Q: The target is aldehyde oxidoreductase (molybdenum iron-sulfur protein) from Spirochaetales, possibly just one domain of it.

Target sequence: MTIGFILNGEDVVVRTDAERRLIDILRGTFELLGAKAGCYAGNCGVCSVILNGEVVKSCLIPAFKIRGSEIITIEGFSQTDEYQDIIKGFAQAGVENCGFCDTGKILAVEALLSKNPRPVREEILMAFQGIKCRCTEPESLANGVLAVAENRRRRLYGRGA

Starting minibinder: DDDLLAFEAFRVFRREFMAYLARRGARLLYAQLLDFEVDPDGVDLRILFAYFDPDGERREVVRDLRSERN

Backbone model:
């Protein structure tokens, strides 16, 4: 089948089998290697992307579900001010990253903050349940996300937002 | 190809809505093509737009739009 969608802000068209996994399209057809092949079962989260504002595991998304949708991978997101907010806030809060699970964490932060610019700790912890990370304590991650959220509000709305 | 016709129209309407939002100090989060129907004279689309309004509130709207063939 032929599928049109928006990938990292660009209009793209792909011919593919309807059930081909999104991870395989991203890595094989578009050479976007930031979404990593992992468990292929939705357990590890290293394949994460943003689909229509939600962090999803691209290994679980069949091609027919991406028609007329917007997909953001870490390659596209790393070019944004929103990405810089996250990197800065993580650094300010001392969030340590091992380089393996960083993509899933970064994209989950963006997906959370795009819906909820003032999250509470419990909401942050829930947002990361689907992403396995062995290098960052959940409390440290939550502190990092709170710092990111505060810095983003200041950038977008100024003091007092 | 009906999917390609619908996608071509979708990307035009998405761009127009994005420009409309920008003029009002708002910004698009994403657009999603929910459904489409192609007939001999054009294509009907149902599109969800998710965006932030000027006050920073998240909004969603669904529009039924038509693109005519030349």
């Amino acid at each position: 089948m032929t599928i049109g969608f928006i990938l990292n802000g660009e209009d793209v068209v792909v011919r593919t089998d309807a059930e081909r996994r999104l991870i395989d399209i991203l890595r094989g057809t578009f050479e976007l290697l930031g979404a990593k092949a992992g468990c292929y079962a939705g357990n590890c989260g290293v394949c994460s992307v943003i689909l229509n504002g939600e962090v999803v595991k691209s290994c679980l998304i069949p091609a027919f579900k991406i028609r007329g949708s917007e997909i953001i991978t870490i390659e596209g997101f790393s070019q944004t001010d929103e990405y810089q907010d996250i990197i800065k806030g993580f650094a300010q809060a001392g969030v340590e990253n091992c380089g393996f699970c960083d993509t899933g964490k970064i994209l989950a932060v963006e997906a959370l903050l795009s819906k909820n610019p003032r999250p509470v700790r419990e909401e942050i912890l829930m947002a990361f349940q689907g992403i396995k990370c062995r290098c960052t304590e959940p409390e440290s991650l939550a502190n990092g996300v709170l710092a990111v959220a505060e810095n983003r509000r200041r950038r977008l709305y100024g003091r007092g937002a | 190809d009906d999917d390609l016709l619908a996608f071509e129209a979708f990307r035009v309407f998405r761009r127009e809505f994005m420009a409309y939002l920008a003029r009002r100090g708002a910004r698009l989060l994403y657009a999603q093509l929910l459904d489409f129907e192609v007939d001999p004279d054009g294509v009907d689309l149902r599109i969800l737009f998710a965006y932030f309004d000027p006050d920073g509130e998240r909004r969603e709207v669904v529009r039924d739009l038509r693109s005519e063939r030349n």

A: All structures and binding outcomes here come from computation, not measurement.

Q: The first trial changes the starting design by F7L/Q32E/G56P. Good or bad for binding?

A: Bad, and predicted to be far worse. In the starting design, the binder's F7, on helix 1, lies against target G4, F5, D11 and V13. Binder Q32, on strand 1, meets target N52, while G56, on strand 3, only grazes target Y157. The variant has no reliable bound arrangement. Losing an aromatic ring, adding a charge or stiffening the backbone with proline could each matter, and this trial cannot separate them.

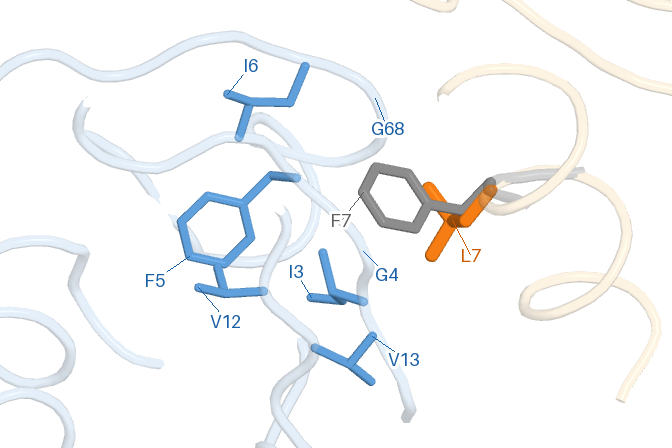
F7L near target G4, F5 and V13, with the variant overlaid on the earlier pose, the old side chain gray, the new one orange and target residues blue. These views use one predicted model apiece and draw its polar contacts as dashes; the text follows the consensus of the predictions, so the two can differ.

Q: Claim: the D1E/R11N/L33T variant binds better than the reference, our best design so far. Agree or disagree?

A: Disagree; it is predicted to bind far worse. Binder D1, in a loop, only brushes target T2, but helix residue R11 forms a salt bridge with target D11. On strand 1, L33 rests against target G68, and their backbones hydrogen-bond. Asparagine cannot supply arginine's charge, and threonine is smaller and more polar than leucine. The variant cannot be placed confidently, and no single swap can be blamed.

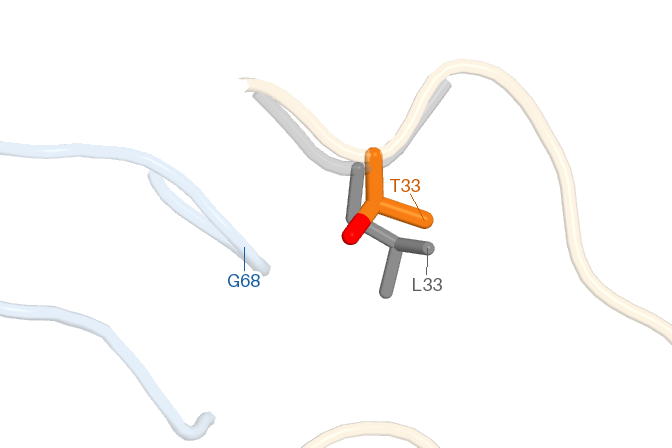
L33T beside target G68, with the variant overlaid on the earlier pose.

Q: Is Y30N a good idea or a bad idea for binding?

A: A bad idea; predicted binding drops sharply. The binder's Y30, on strand 1, spreads across target N52, G53 and E70. With asparagine there, no dependable complex emerges. A short amide probably cannot cover the surface that the broad ring does.

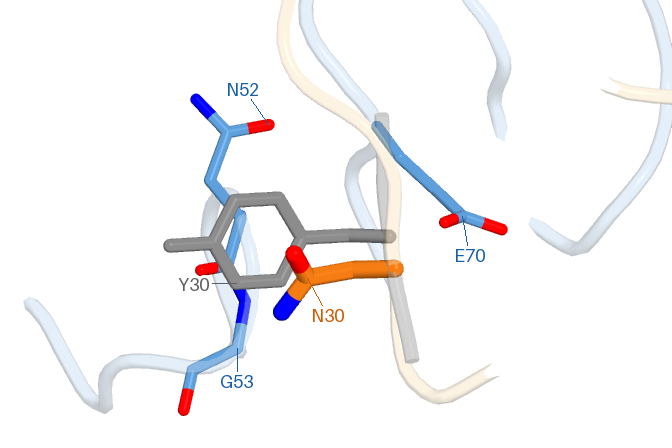
Y30N with target N52, G53 and E70.

Q: Tell me if D3N compromises binding.

A: It doesn't; it strengthens predicted binding, and this variant becomes the reference. On helix 1, binder D3 forms a salt bridge with target R67. N3 gives up the charge but still hydrogen-bonds to R67, and adds a hydrogen bond to the backbone of target T2. An amide can both donate and accept hydrogen bonds, which may suit this spot better than a carboxylate that only accepts them.

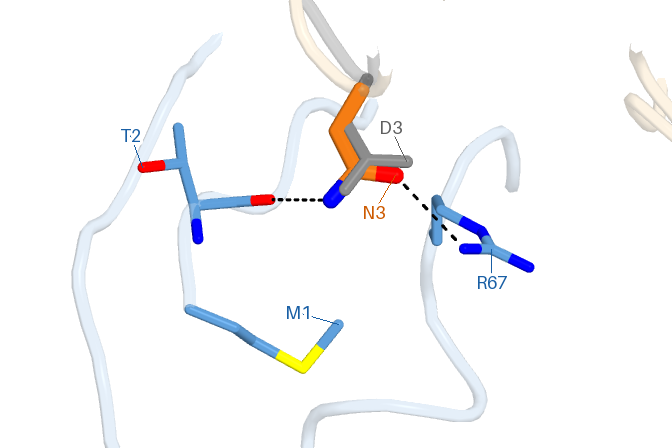
D3N with target M1, T2 and R67.

Q: Sort Y30L into one of three bins: stronger binder, weaker binder, or no change.

A: Weaker binder, by a large predicted margin. Binder Y30's contact with target N52, G53 and E70 again gives way to an uncertain placement. Since neither polar asparagine nor greasy leucine stands in for it, the site seems to need something more particular to tyrosine, perhaps its flat ring, its reach or its hydroxyl.

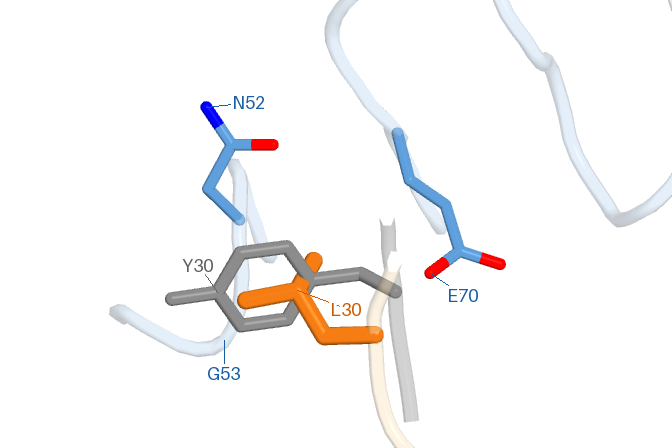
Y30L with target N52, G53 and E70.

Q: Any binding benefit from L5A/V12I/R27K?

A: Yes, a predicted benefit, and the reference takes on all three swaps. Binder positions 5 and 12, on helix 1, have no consistent contact with the target before or after. On strand 1, R27 only skims target L156, whereas K27 forms a salt bridge with target E82. Binder Y30 also gains a hydrogen bond to the backbone of target N52, while binder A31 loses its backbone hydrogen bond to target E70. The new charge pair is a plausible contributor, but the gain belongs to the set.

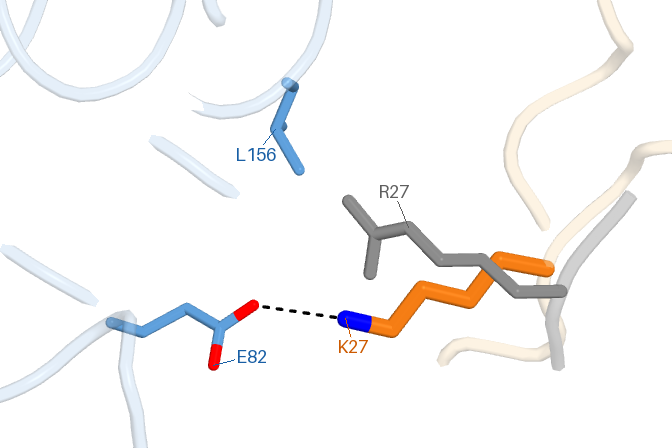
R27K with target E82 and L156.

Q: L28Y: good or bad for binding?

A: Good in the predictions, so it joins the reference. Binder L28, on strand 1, makes no lasting contact with the target. Y28 lies against target E70 and hydrogen-bonds to it, a natural role for a long ring tipped with a hydroxyl. Elsewhere, binder F10 picks up target I6, binder R14 adds a salt bridge with target D11, and binder A31 regains its backbone bond to E70. The tyrosine may be helping both helix and strand settle onto the target.

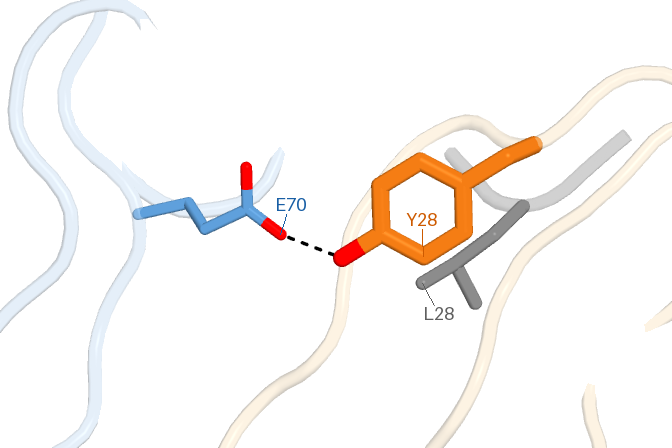
L28Y beside target E70.

Q: Suppose I claim that L33K improves on the reference. Do you agree?

A: I disagree; it is expected to bind worse. Like leucine, the binder's K33 touches target G68 and keeps the backbone hydrogen bond to it. What disappears is the contact between binder F36 and target R67. A positive charge near that arginine may be unwelcome, or leucine may simply support the local packing better.

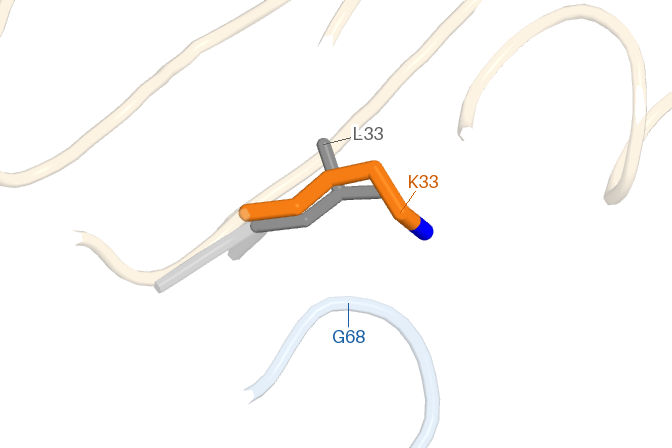
L33K beside target G68.

Q: Would R14K be a good idea or a bad one?

A: A bad one; predicted affinity falls a long way. From helix 1, binder R14 leans on target I6 and forms salt bridges with both target D11 and E70. K14 keeps I6 and D11 but loses E70, and binder F7 slips off I6. Charge alone appears insufficient: arginine's longer, forked end can span two acidic groups in a way that lysine's single amino group struggles to match.

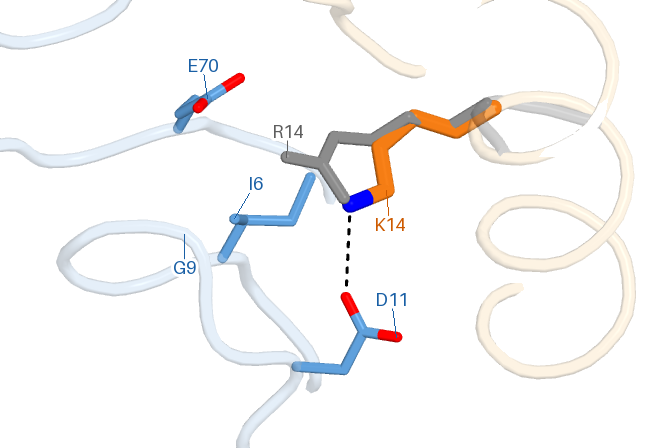
R14K with target I6, G9, D11 and E70.

Q: Tell me whether L4M/R11Q/L33I compromises binding.

A: Yes, predicted binding is badly compromised. On the binder's helix, M4 still meets target T2 and V13, while Q11 trades the salt bridge with target D11 for a hydrogen bond. On strand 1, I33 retains leucine's contacts with target G68. Binder F7 also loses target V13, and binder F36 loses target R67. The missing charge pair is a reasonable suspect, but F36 also lets go with L33K alone, so the cost may be shared.

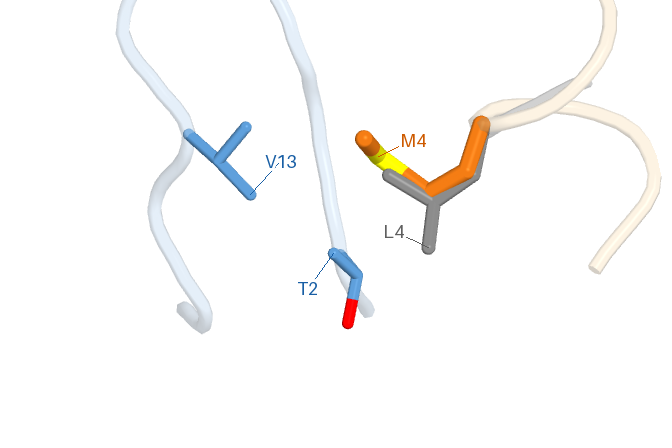
L4M with target T2 and V13.

Q: Where does G56Y belong: stronger binder, weaker binder, or no change?

A: Weaker binder, and much weaker as modelled. The binder's G56, on strand 3, makes only glancing contact with target P117 and Y157. Y56 presses against target L156 and Y157, but binder F52, on strand 2, loses target P117. The contacts alone don't explain so large a drop. Glycine may permit a backbone shape or close approach that other residues disturb, which would also fit the variant containing G56P.

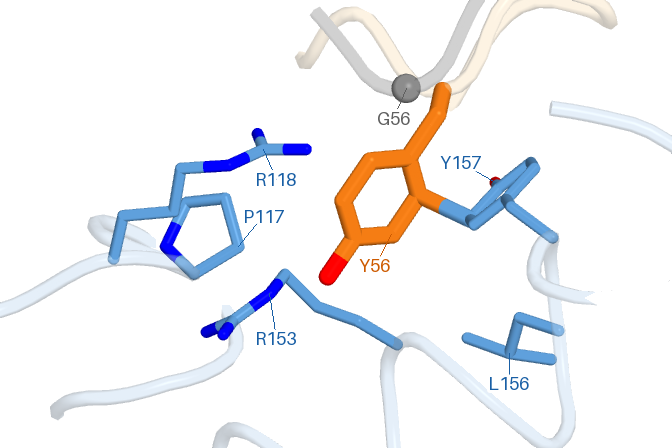
G56Y with target P117, L156 and Y157.

Q: Does F7I bring any binding benefit?

A: None. It's a major predicted liability. In the reference, binder F7 covers target G4, F5, I6, D11 and V13, whereas I7 holds only G4. Binder N3 loses its hydrogen bond to target R67, and a new one between binder Q32 and target N52 does not make up the difference. Glycine leaves the target's strand exposed here, and a flat ring probably fills that space better than a short, branched chain.

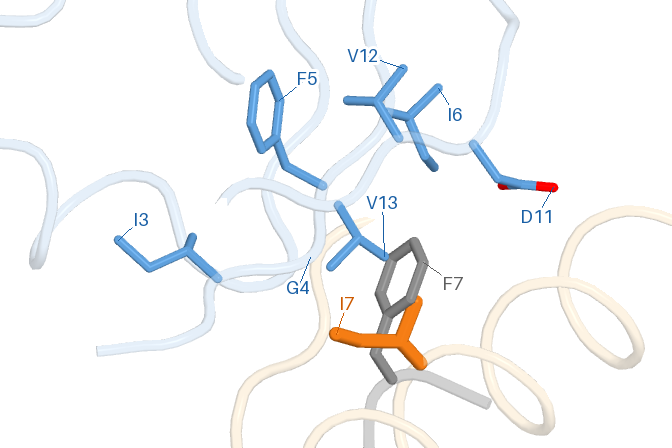
F7I with target G4, F5, I6, D11 and V13.

Q: And F7M, good or bad?

A: Bad, with a large predicted loss. Binder M7 reaches target G4 and F5 but gives up the ring's contacts with I6, D11 and V13. Binder Q32 again hydrogen-bonds to target N52, while binder R11 loses its salt bridge with target D11. Methionine is long and flexible, yet it too falls short, suggesting that aromatic breadth matters beyond mere hydrophobicity.

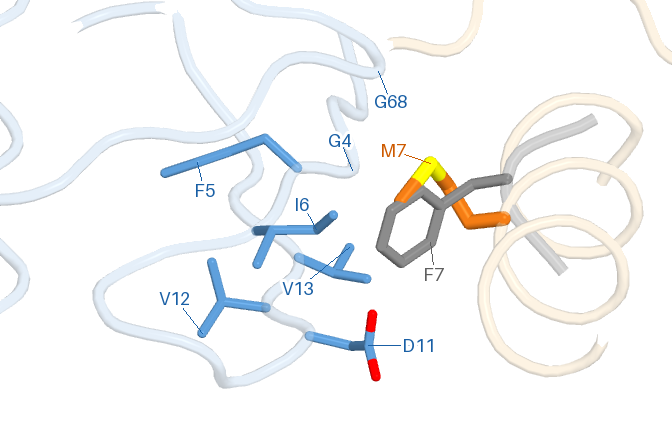
F7M with target G4, F5, I6, D11 and V13.

Q: Claim: F7A/R14N/G56S makes a better binder than the reference. Agree or disagree?

A: Disagree; the prediction is far worse, with no trustworthy bound arrangement. The binder loses the ring that covers the patch around target G4, the arginine that links target D11 and E70, and the glycine near target P117 and Y157. Each position is sensitive when changed alone to another residue, but these swaps' individual shares are unknown.

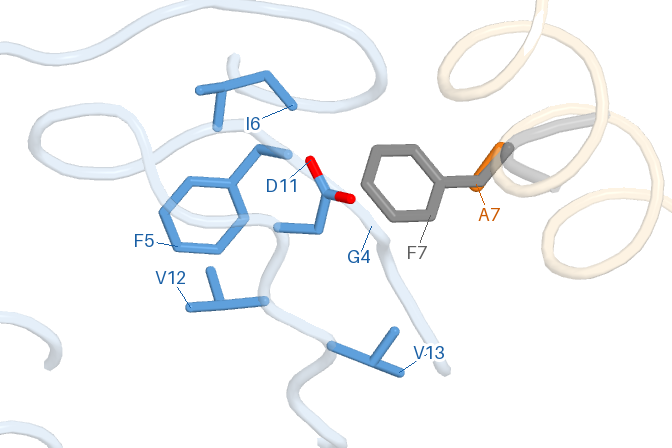
F7A near target G4, F5, I6 and V13, with the variant overlaid on the earlier pose.

Q: A31I: good idea or bad idea?

A: Bad idea; computed binding drops. Binder A31, on strand 1, makes a backbone hydrogen bond to target E70. I31 lacks that bond and only brushes target I6, N52, G68, S69 and E70. Binder F7 also loses target I6, and binder R15 loses a salt bridge with target D11. The bulkier side chain probably props apart surfaces that alanine lets come together.

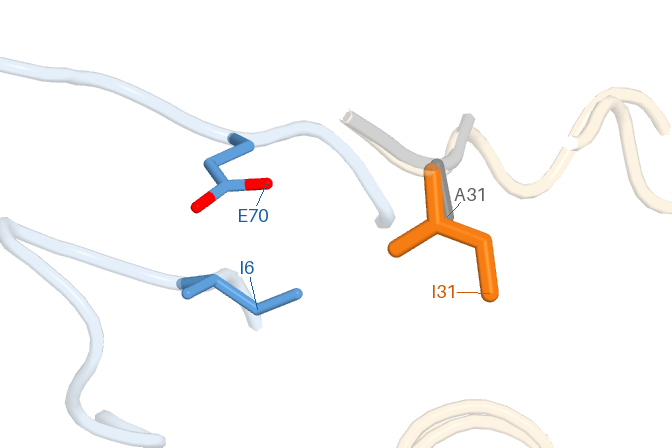
A31I with target I6 and E70.

Q: Tell me if N3K compromises binding.

A: Yes, in the predictions it does. Binder N3's hydrogen bonds to target R67 and the T2 backbone are gone. K3 lies against R67, bringing two positive charges close, and binder F36 loses its contact with that arginine. Repulsion and the missing bonds likely both contribute. Among the residues tried here, the neutral amide ranks first, ahead of either charge.

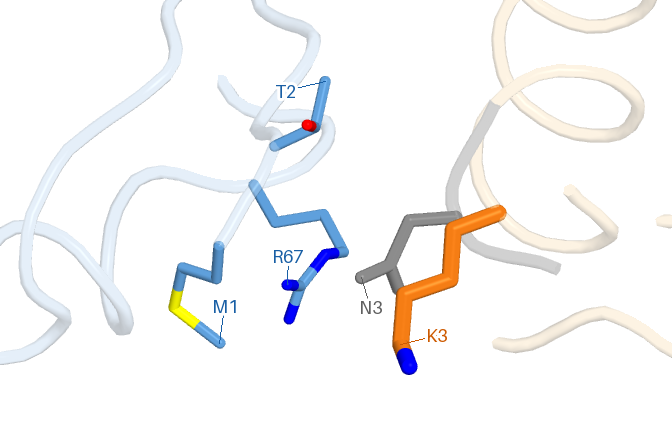
N3K with target M1, T2 and R67.

Q: Which design comes out best overall?

A: The one from the L28Y trial, carrying D3N/L5A/V12I/R27K/L28Y. It is predicted to bind far better than the starting design, with a confidently modelled interface.

Final minibinder: DDNLAAFEAFRIFRREFMAYLARRGAKYLYAQLLDFEVDPDGVDLRILFAYFDPDGERREVVRDLRSERN

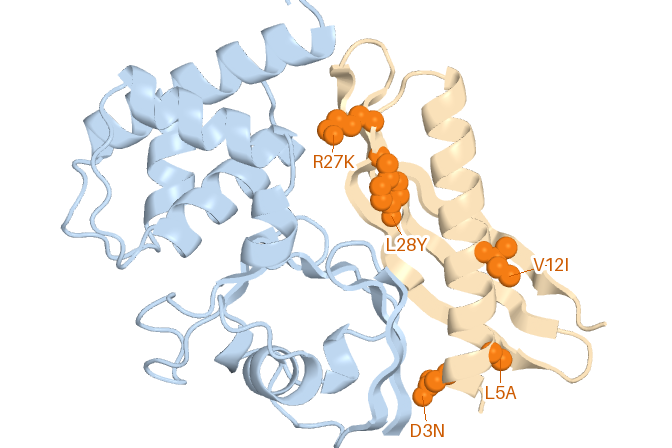
The whole final complex, with the target pale blue, the binder pale orange and side chains that differ from the start as orange spheres.

Q: What does this target want from a binder?

A: The predictions favor an interface carried mainly by helix 1 and strand 1. On the helix, they favor phenylalanine at 7 over the patch around target G4, arginine at 14 between target D11 and E70, and asparagine at 3 by target T2 and R67. Binder R11 and R15 also pair with D11, though neither is tested alone.

On the strand, they favor tyrosines at 28 and 30 around target E70 and N52, a small alanine at 31, and leucine at 33 against target G68. Lysine at 27 pairs with target E82, although its benefit is seen only alongside other swaps. Farther along the binder, glycine remains the preferred residue at 56.

They disfavor replacing the rings at 7 or 30 with nonaromatic side chains, exchanging arginine 14 for lysine, putting lysine at 3 or 33, and adding bulk at 31 or 56, even where that bulk creates new contacts.